# Substitutions in a minibinder against UPF0434 protein BFC17_16070

The target is the bacterial UPF0434 protein BFC17_16070.

Target sequence: MAFDKKLLEIVACPVCKGKLIYTEQEEPGLVCRFDRLVYPINDGIPVLLEERATSISLEQLEAIKKG

Starting binder sequence: SDLVKALKVIVKQNGRFDPKTLKAILDIVKDLAEENPDDIEEVIEVLEIVIEIAEDNPPDAGDIIDDFRELLEELKKKL

In silico complex, binder last:
């Protein structure tokens, strides 16, 4: 199942409640720019759990935000 | 549909909702119910989950939960 972008309207970062950005660079994910976290998307369903997120650097964040 | 199933999982991951997220959920489920009458039972399940979470952890602007309750009753009439 592919991720439906309508879901971007109802998801928020579980840490800061900020907007999440969809990315497909290496694999599908939702990025929180403020916390520099990437939440995985499994079978079209985002896993919005801090313990399942990957931390990224500012350099990695800049590479991701363009998609 | 696959969207309402994904929505159900997503709302269960939340321990509380802010009013902006609630408004977005409400708009999405209204559209889903109108466009997909066969999904109304599953939309009702989503509404019940959201209401339960919001009652346990009330949002700062709690009046929007009344909109969820109103929609829930409206959809139950369509069954």
């Amino acid at each position: 199942m592919a991720f439906d972008k309508k879901l971007l309207e109802i998801v928020a970062c579980p840490v800061c409640k900020g907007k999440l950005i969809y990315t497909e660079q290496e694999e599908p994910g939702l990025v929180c720019r403020f916390d520099r976290l990437v939440y995985p998307i499994n079978d079209g369903i985002p896993v919005l759990l801090e313990e399942r997120a990957t931390s990224i650097s500012l350099e990695q964040l800049e590479a991701i935000k363009k998609g | 549909s696959d969207l309402v199933k994904a929505l159900k999982v997503i709302v269960k991951q939340n321990g509380r909702f802010d009013p902006k997220t609630l408004k977005a959920i409400l708009d999405i489920v209204k559209d889903l119910a109108e466009e997909n009458p066969d999904d109304i039972e599953e939309v009702i399940e989503v509404l019940e989950i959201v209401i339960e979470i919001a009652e346990d952890n009330p949002p700062d602007a709690g009046d929007i939960i009344d909109d969820f309750r109103e929609l829930l009753e409206e959809l139950k009439k369509k069954l």

All structures and binding effects described here are computed predictions, not experimental measurements.

## A6R + I25D + I28V

Compared with the starting template, the binder carrying A6R + I25D + I28V shows a large loss of predicted affinity. In the template, I25 of helix 2 rests on target I10, while A6 and I28 only graze the target. The mutant has no reliably modelled binding position. Placing charges beside nonpolar target residues is a plausible cause, although the substitutions cannot be judged separately.

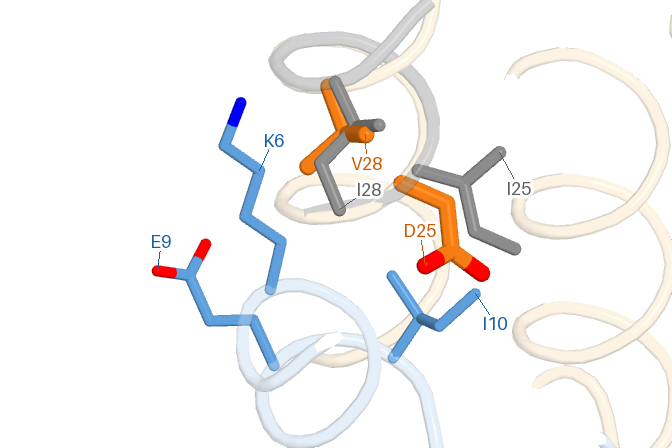
I28V and I25D overlaid on the template's pose, with old side chains in gray, new ones in orange and target K6, E9 and I10 in blue. These views use one predicted model apiece and draw its polar contacts as dashes; only those that persist from model to model count as bonds in the text.

## N14Q

Next to the template, the N14Q mutant is predicted to bind better. Glutamine keeps the amide of this helix 1 residue and extends its reach by one methylene group. Neither side chain makes a steady contact with the target, so the contacts leave the gain unexplained. This mutant becomes the template.

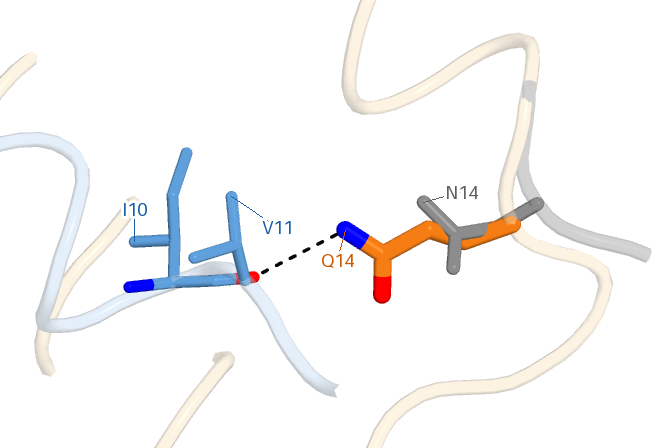
N14Q with target I10 and V11.

## I10Y

Applied to the template, I10Y disfavors predicted binding. Binder I10, in helix 1, sits against a nonpolar patch formed by target L7, I10, V11 and P46. Tyrosine reaches target L48 but leaves L7 and P46, and binder Q13 loses its hydrogen bond to the target P46 backbone. The ring may be too bulky to fit without disturbing its neighbors.

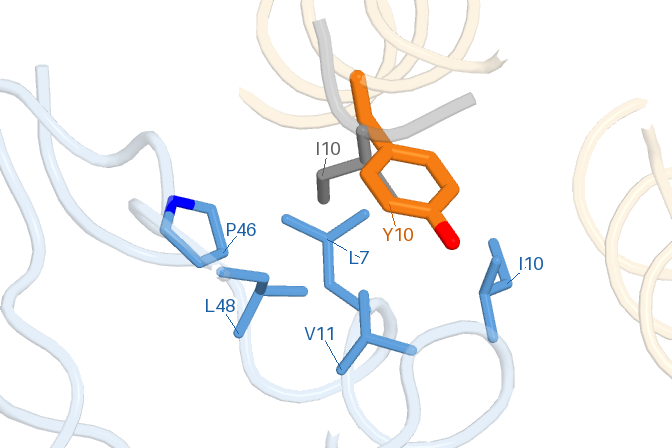
I10Y with target L7, I10, V11, P46 and L48.

## V9R + I10N + Q13N

The binder is changed by V9R + I10N + Q13N. What follows is a severe impairment of predicted binding, with no dependable model of the complex. In the template, V9 touches target I45, binder I10 covers the nonpolar patch, and Q13 hydrogen-bonds to the backbone of target P46 and L48. Polar replacements and a shorter amide probably undermine both kinds of contact along helix 1.

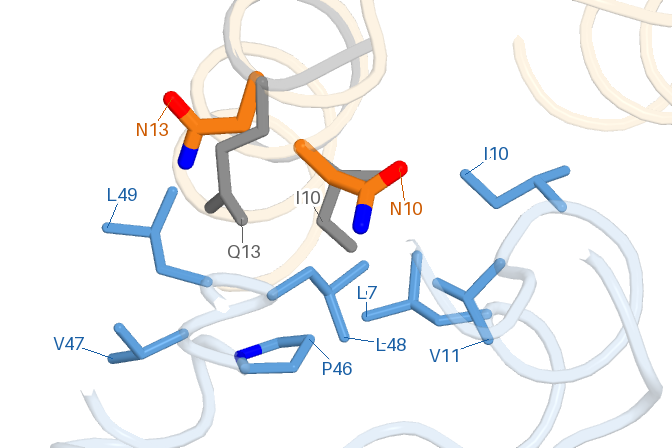
I10N and Q13N overlaid on the template's pose, with target residues including L7, V11, P46 and L48.

## Q13A + I25L + I28V

Predicted binding after Q13A + I25L + I28V is far worse than that of the template, and the mutant cannot be placed with confidence. Alanine lacks the amide with which Q13 grips the target backbone. The helix 2 substitutions stay nonpolar but reshape the side chains that meet target I10 and K6. Losing the amide is chemically the most drastic change, though its share is not isolated.

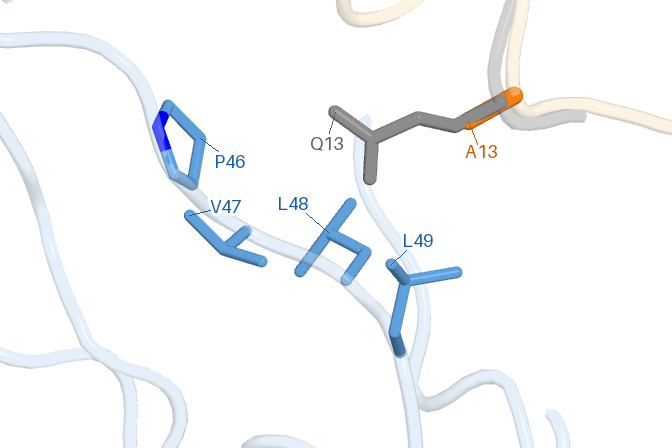
Q13A overlaid on the template's pose, with target P46, V47, L48 and L49.

## D2L + L7A + I28W

Compared with the template, the binder carrying D2L + L7A + I28W shows a steep drop in predicted affinity. Template residues D2, L7 and I28 touch target M1, I10 and K6, respectively, whereas the mutant finds no convincing binding position. Shrinking one nonpolar side chain while greatly enlarging another may spoil the surface that helices 1 and 2 present together.

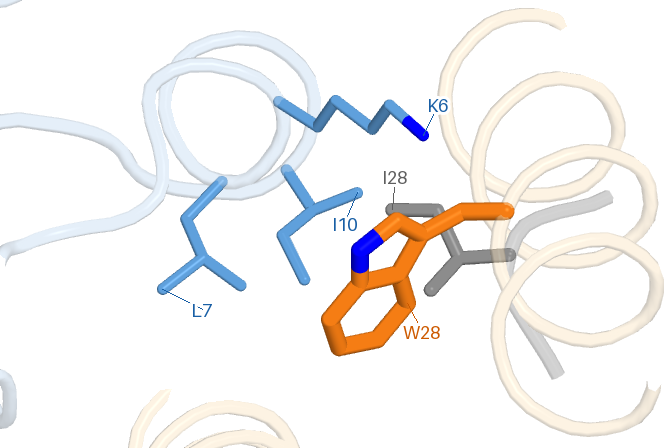
I28W with target K6, L7 and I10.

## L7W + Q13V + Q14A

Next to the template, the L7W + Q13V + Q14A mutant is predicted to bind far worse, and its placement is uncertain. Tryptophan may crowd the spot where binder L7 meets target I10. Valine cannot reproduce the side-chain hydrogen bonds of Q13, and Q14A removes a glutamine already found favorable. Any of these helix 1 changes could contribute.

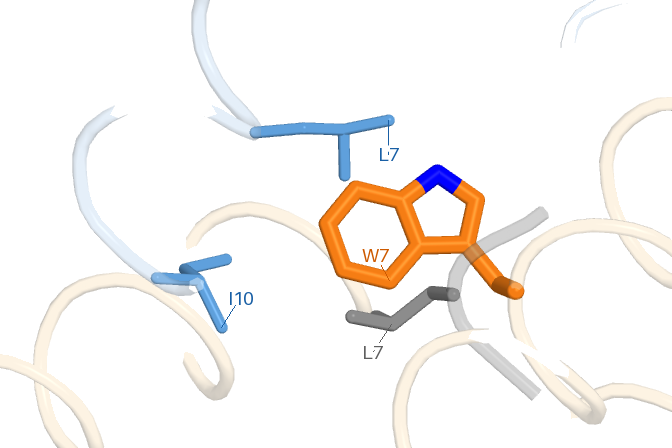
L7W with target L7 and I10.

## R16E + T21Q + I25M

Applied to the template, R16E + T21Q + I25M favors predicted binding. Loop residue R16 has no steady partner, whereas E16 forms a salt bridge with target K17. In helix 2, Q21 trades threonine's packing against target I10 for a hydrogen bond to its backbone, and M25 preserves the nonpolar contact with the same residue. The new polar pairings plausibly account for the gain. All three substitutions enter the template.

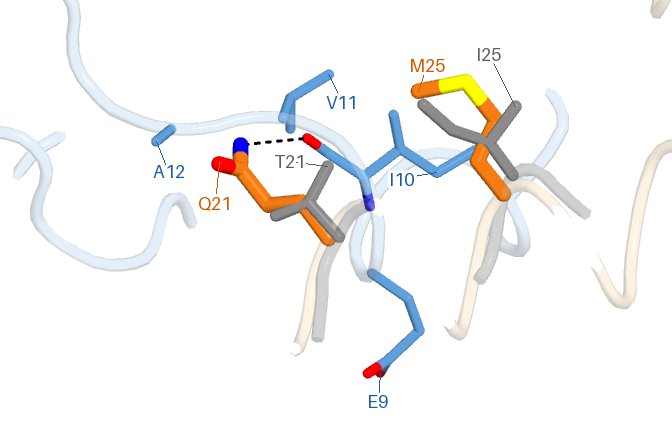
T21Q and I25M with target E9, I10, V11 and A12.

## V9S + K20H + I28L

The binder is changed by V9S + K20H + I28L, and predicted binding is enhanced. In helix 2, H20 hydrogen-bonds to target E9, where K20 has no lasting contact. S9 still touches target I45, and L28 still meets target K6 and I10. Binder Q14 also gains a hydrogen bond to the target I10 backbone and packing against V11 and L48, so part of the benefit may be indirect. This mutant becomes the template.

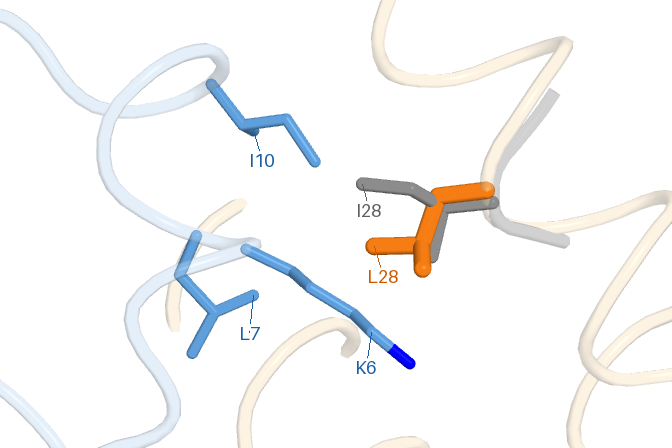
I28L with target K6, L7 and I10.

## E41R

Predicted binding after E41R is on par with that of the template. This helix 3 position engages the target with neither side chain, which probably explains why reversing its charge matters so little. The template keeps E41.

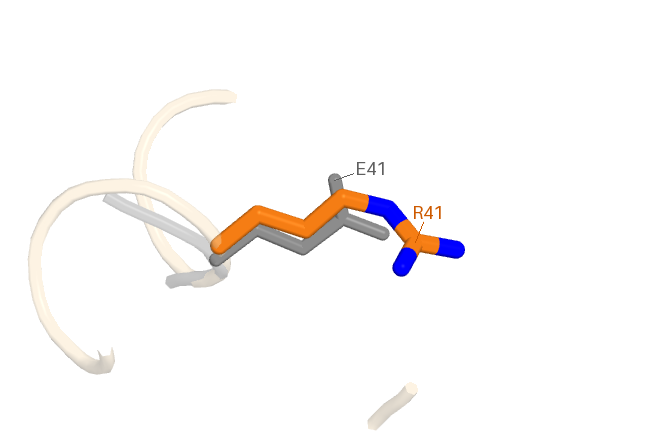
E41R, with no target residue near enough to be drawn.

## I10L

Compared with the template, the binder carrying I10L shows a loss of predicted affinity. Leucine retains contact with target V11 and P46 and adds target I10 and L48, but gives up target L7. Binder L7 loses its packing, and Q14 its hydrogen bond to the target I10 backbone. Since leucine and isoleucine are isomers, the patch appears to discriminate by shape as well as by hydrophobicity.

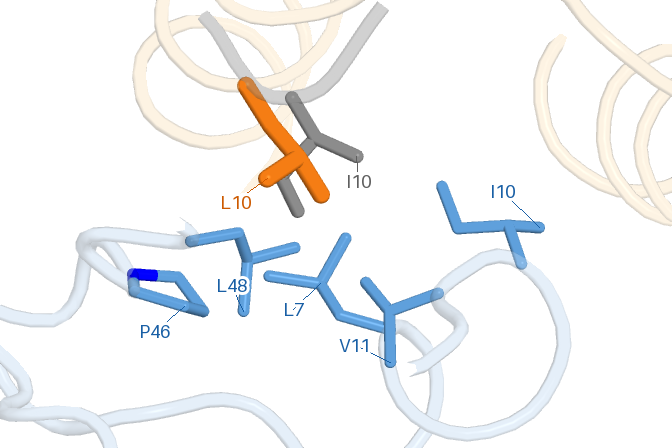
I10L with target L7, I10, V11, P46 and L48.

## D18S

Next to the template, the D18S mutant is predicted to bind about equally well. Neither residue at this loop position holds a target contact. Binder Q14 loses its packing against target V11 and L48 and its hydrogen bond to the A12 backbone, which suggests that these particular contacts are dispensable. The template keeps D18.

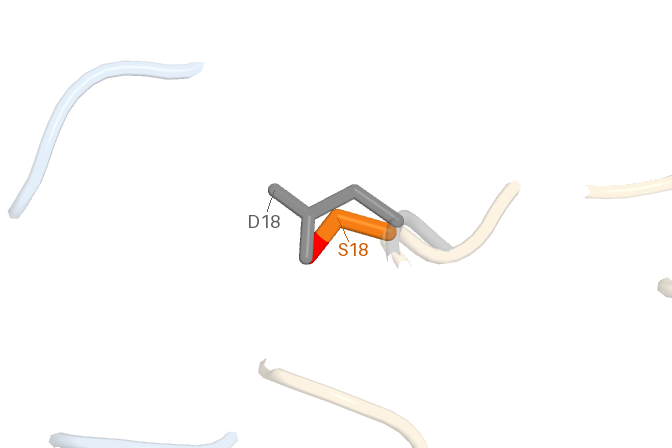
D18S, with no target residue near enough to be drawn.

## L3T + Q14N + Q21N

Applied to the template, L3T + Q14N + Q21N disfavors predicted binding. In helix 1, T3 adds a hydrogen bond to target D4 but lacks leucine's contact with target L7. Both shortened amides lose their hydrogen bonds to the target backbone, suggesting that they need glutamine's reach. Binder H20 also releases target E9, and a new salt bridge from binder E35 to target K6 does not make up the deficit.

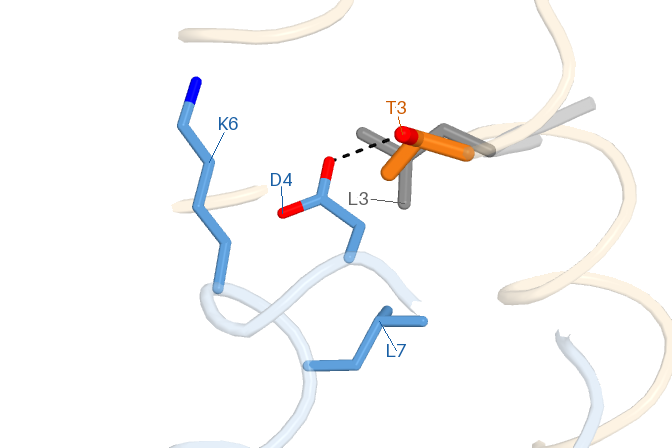
L3T with target D4, K6 and L7.

## A6V + Q14D + L28H

The binder is changed by A6V + Q14D + L28H. The result is a large impairment of predicted binding. V6 presses against target M1, L7, G44 and I45, a region alanine only brushes. D14, however, loses glutamine's hydrogen bonds to the backbone of target I10 and A12, perhaps because aspartate is shorter and has no side-chain donor. H28 leaves target K6 and bonds to E9, while binder H20 loses that partner.

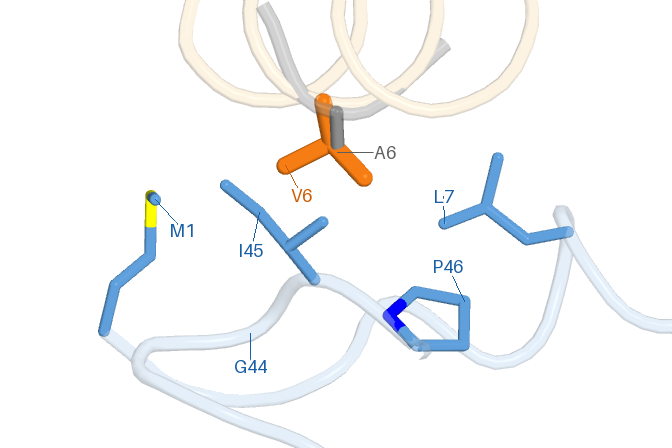
A6V with target M1, L7, G44, I45 and P46.

## D2N + P19R

Predicted binding after D2N + P19R is better than that of the template. N2 touches target M1 just as aspartate does, and position 19 has no steady contact before or after. Elsewhere, binder Q14, E16 and F17 gain packing against target A12, K17 and I10, respectively, while Q14 leaves target L48 and L28 leaves target I10. Replacing proline at the start of helix 2 may let the adjoining loop settle differently, but D2N could also contribute. Both are carried forward.

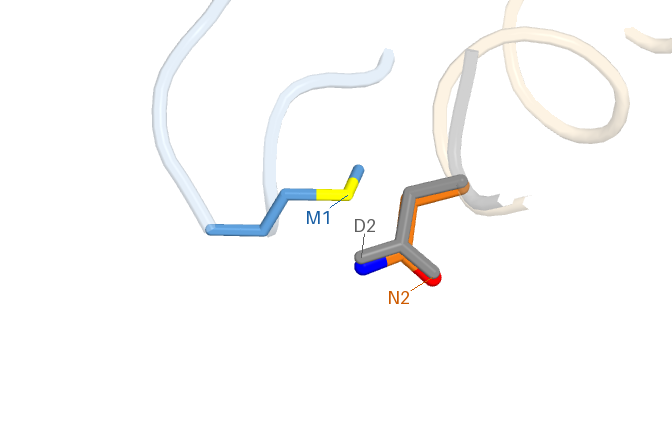
D2N with target M1.

## V29L + D66R + E70R

Compared with the template, the binder carrying V29L + D66R + E70R shows essentially no change in predicted affinity. Position 29 in helix 2 and positions 66 and 70 in helix 4 lack steady target contacts in both designs, consistent with the neutral result. The template is unchanged.

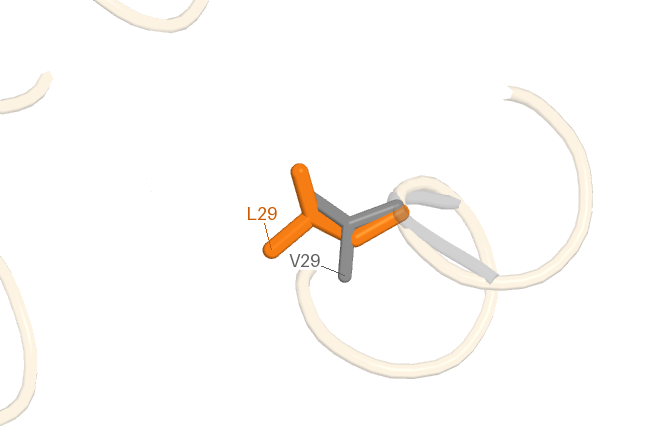
V29L, with no target residue near enough to be drawn.

## A6I + A24K + M25I

Next to the template, the A6I + A24K + M25I mutant is predicted to bind far worse. Locally the contacts look favorable: I6 lies against target L7, G44 and I45, K24 adds a salt bridge to target E9, and I25 still meets target I10. Yet binder Q14 loses its backbone hydrogen bonds and its contact with target V11. Extra bulk at position 6 may shift helix 1, although this mutant does not isolate that effect.

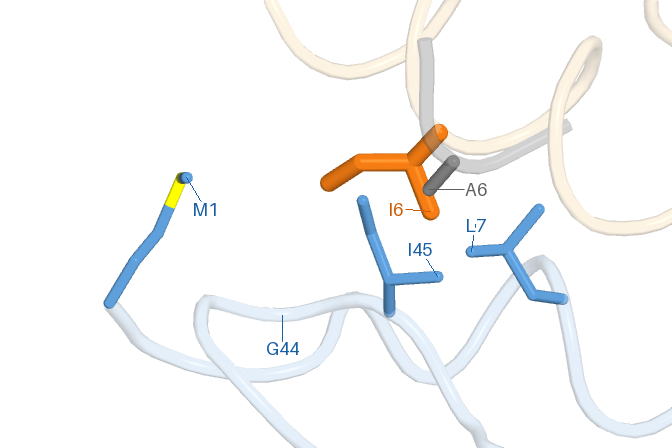
A6I with target M1, L7, G44 and I45.

## Q13F + E16W + F17V

Applied to the template, Q13F + E16W + F17V strongly disfavors predicted binding. The hydrogen bonds to the backbone of target P46 and L48 disappear, as does the salt bridge to target K17, and neither new aromatic ring finds a steady partner. Binder position 17 moves from target I10 to K17, and Q14 loses its bond to the target I10 backbone. Hydrophobic bulk seems a poor replacement for matched polar groups here.

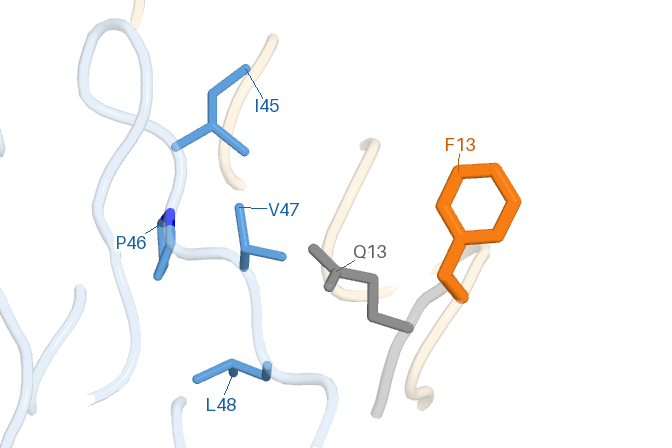
Q13F with target I45, P46, V47 and L48.

## The final design

The best design is the template reached with D2N + P19R. Relative to the starting binder, it carries D2N + V9S + N14Q + R16E + P19R + K20H + T21Q + I25M + I28L. It is predicted to bind far better, through a confidently modelled interface.

Final binder sequence: SNLVKALKSIVKQQGEFDRHQLKAMLDLVKDLAEENPDDIEEVIEVLEIVIEIAEDNPPDAGDIIDDFRELLEELKKKL

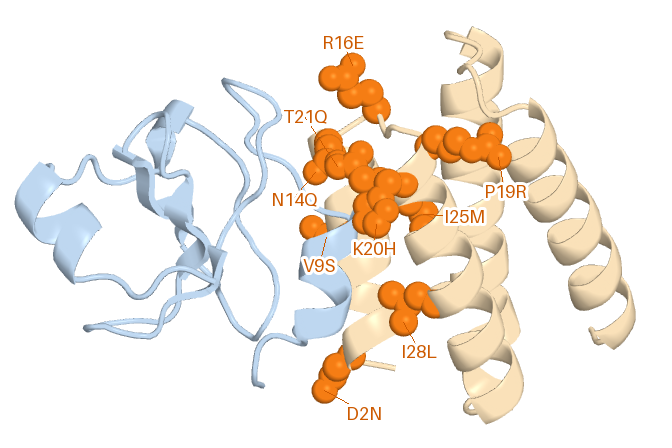
The final complex, with the target in pale blue, the binder in pale orange and side chains that differ from the start as orange spheres.

## What this target wants from a binder

The predictions favor a closely fitted nonpolar face on helices 1 and 2. Binder L3, L7, I10 and M25, with F17 from the loop, cover target L7, I10, V11 and P46, while L28 rests against target K6. At binder position 10, isoleucine is preferred to both leucine and tyrosine.

Around this face, they favor polar side chains long enough to reach their partners. Glutamines at binder positions 13, 14 and 21 hydrogen-bond to the target backbone, an acidic residue at 16 pairs with target K17, and histidine at 20 bonds to target E9. Of these, only Q14 is supported by a single substitution.

The predictions argue against shortening those glutamines or removing their amides, enlarging A6, greatly resizing binder L7, and putting charge against the nonpolar patch, though most of this evidence comes from combined substitutions. The charge reversals in helices 3 and 4 offer no predicted benefit, and added contacts tend not to pay when the backbone hydrogen bonds are lost with them.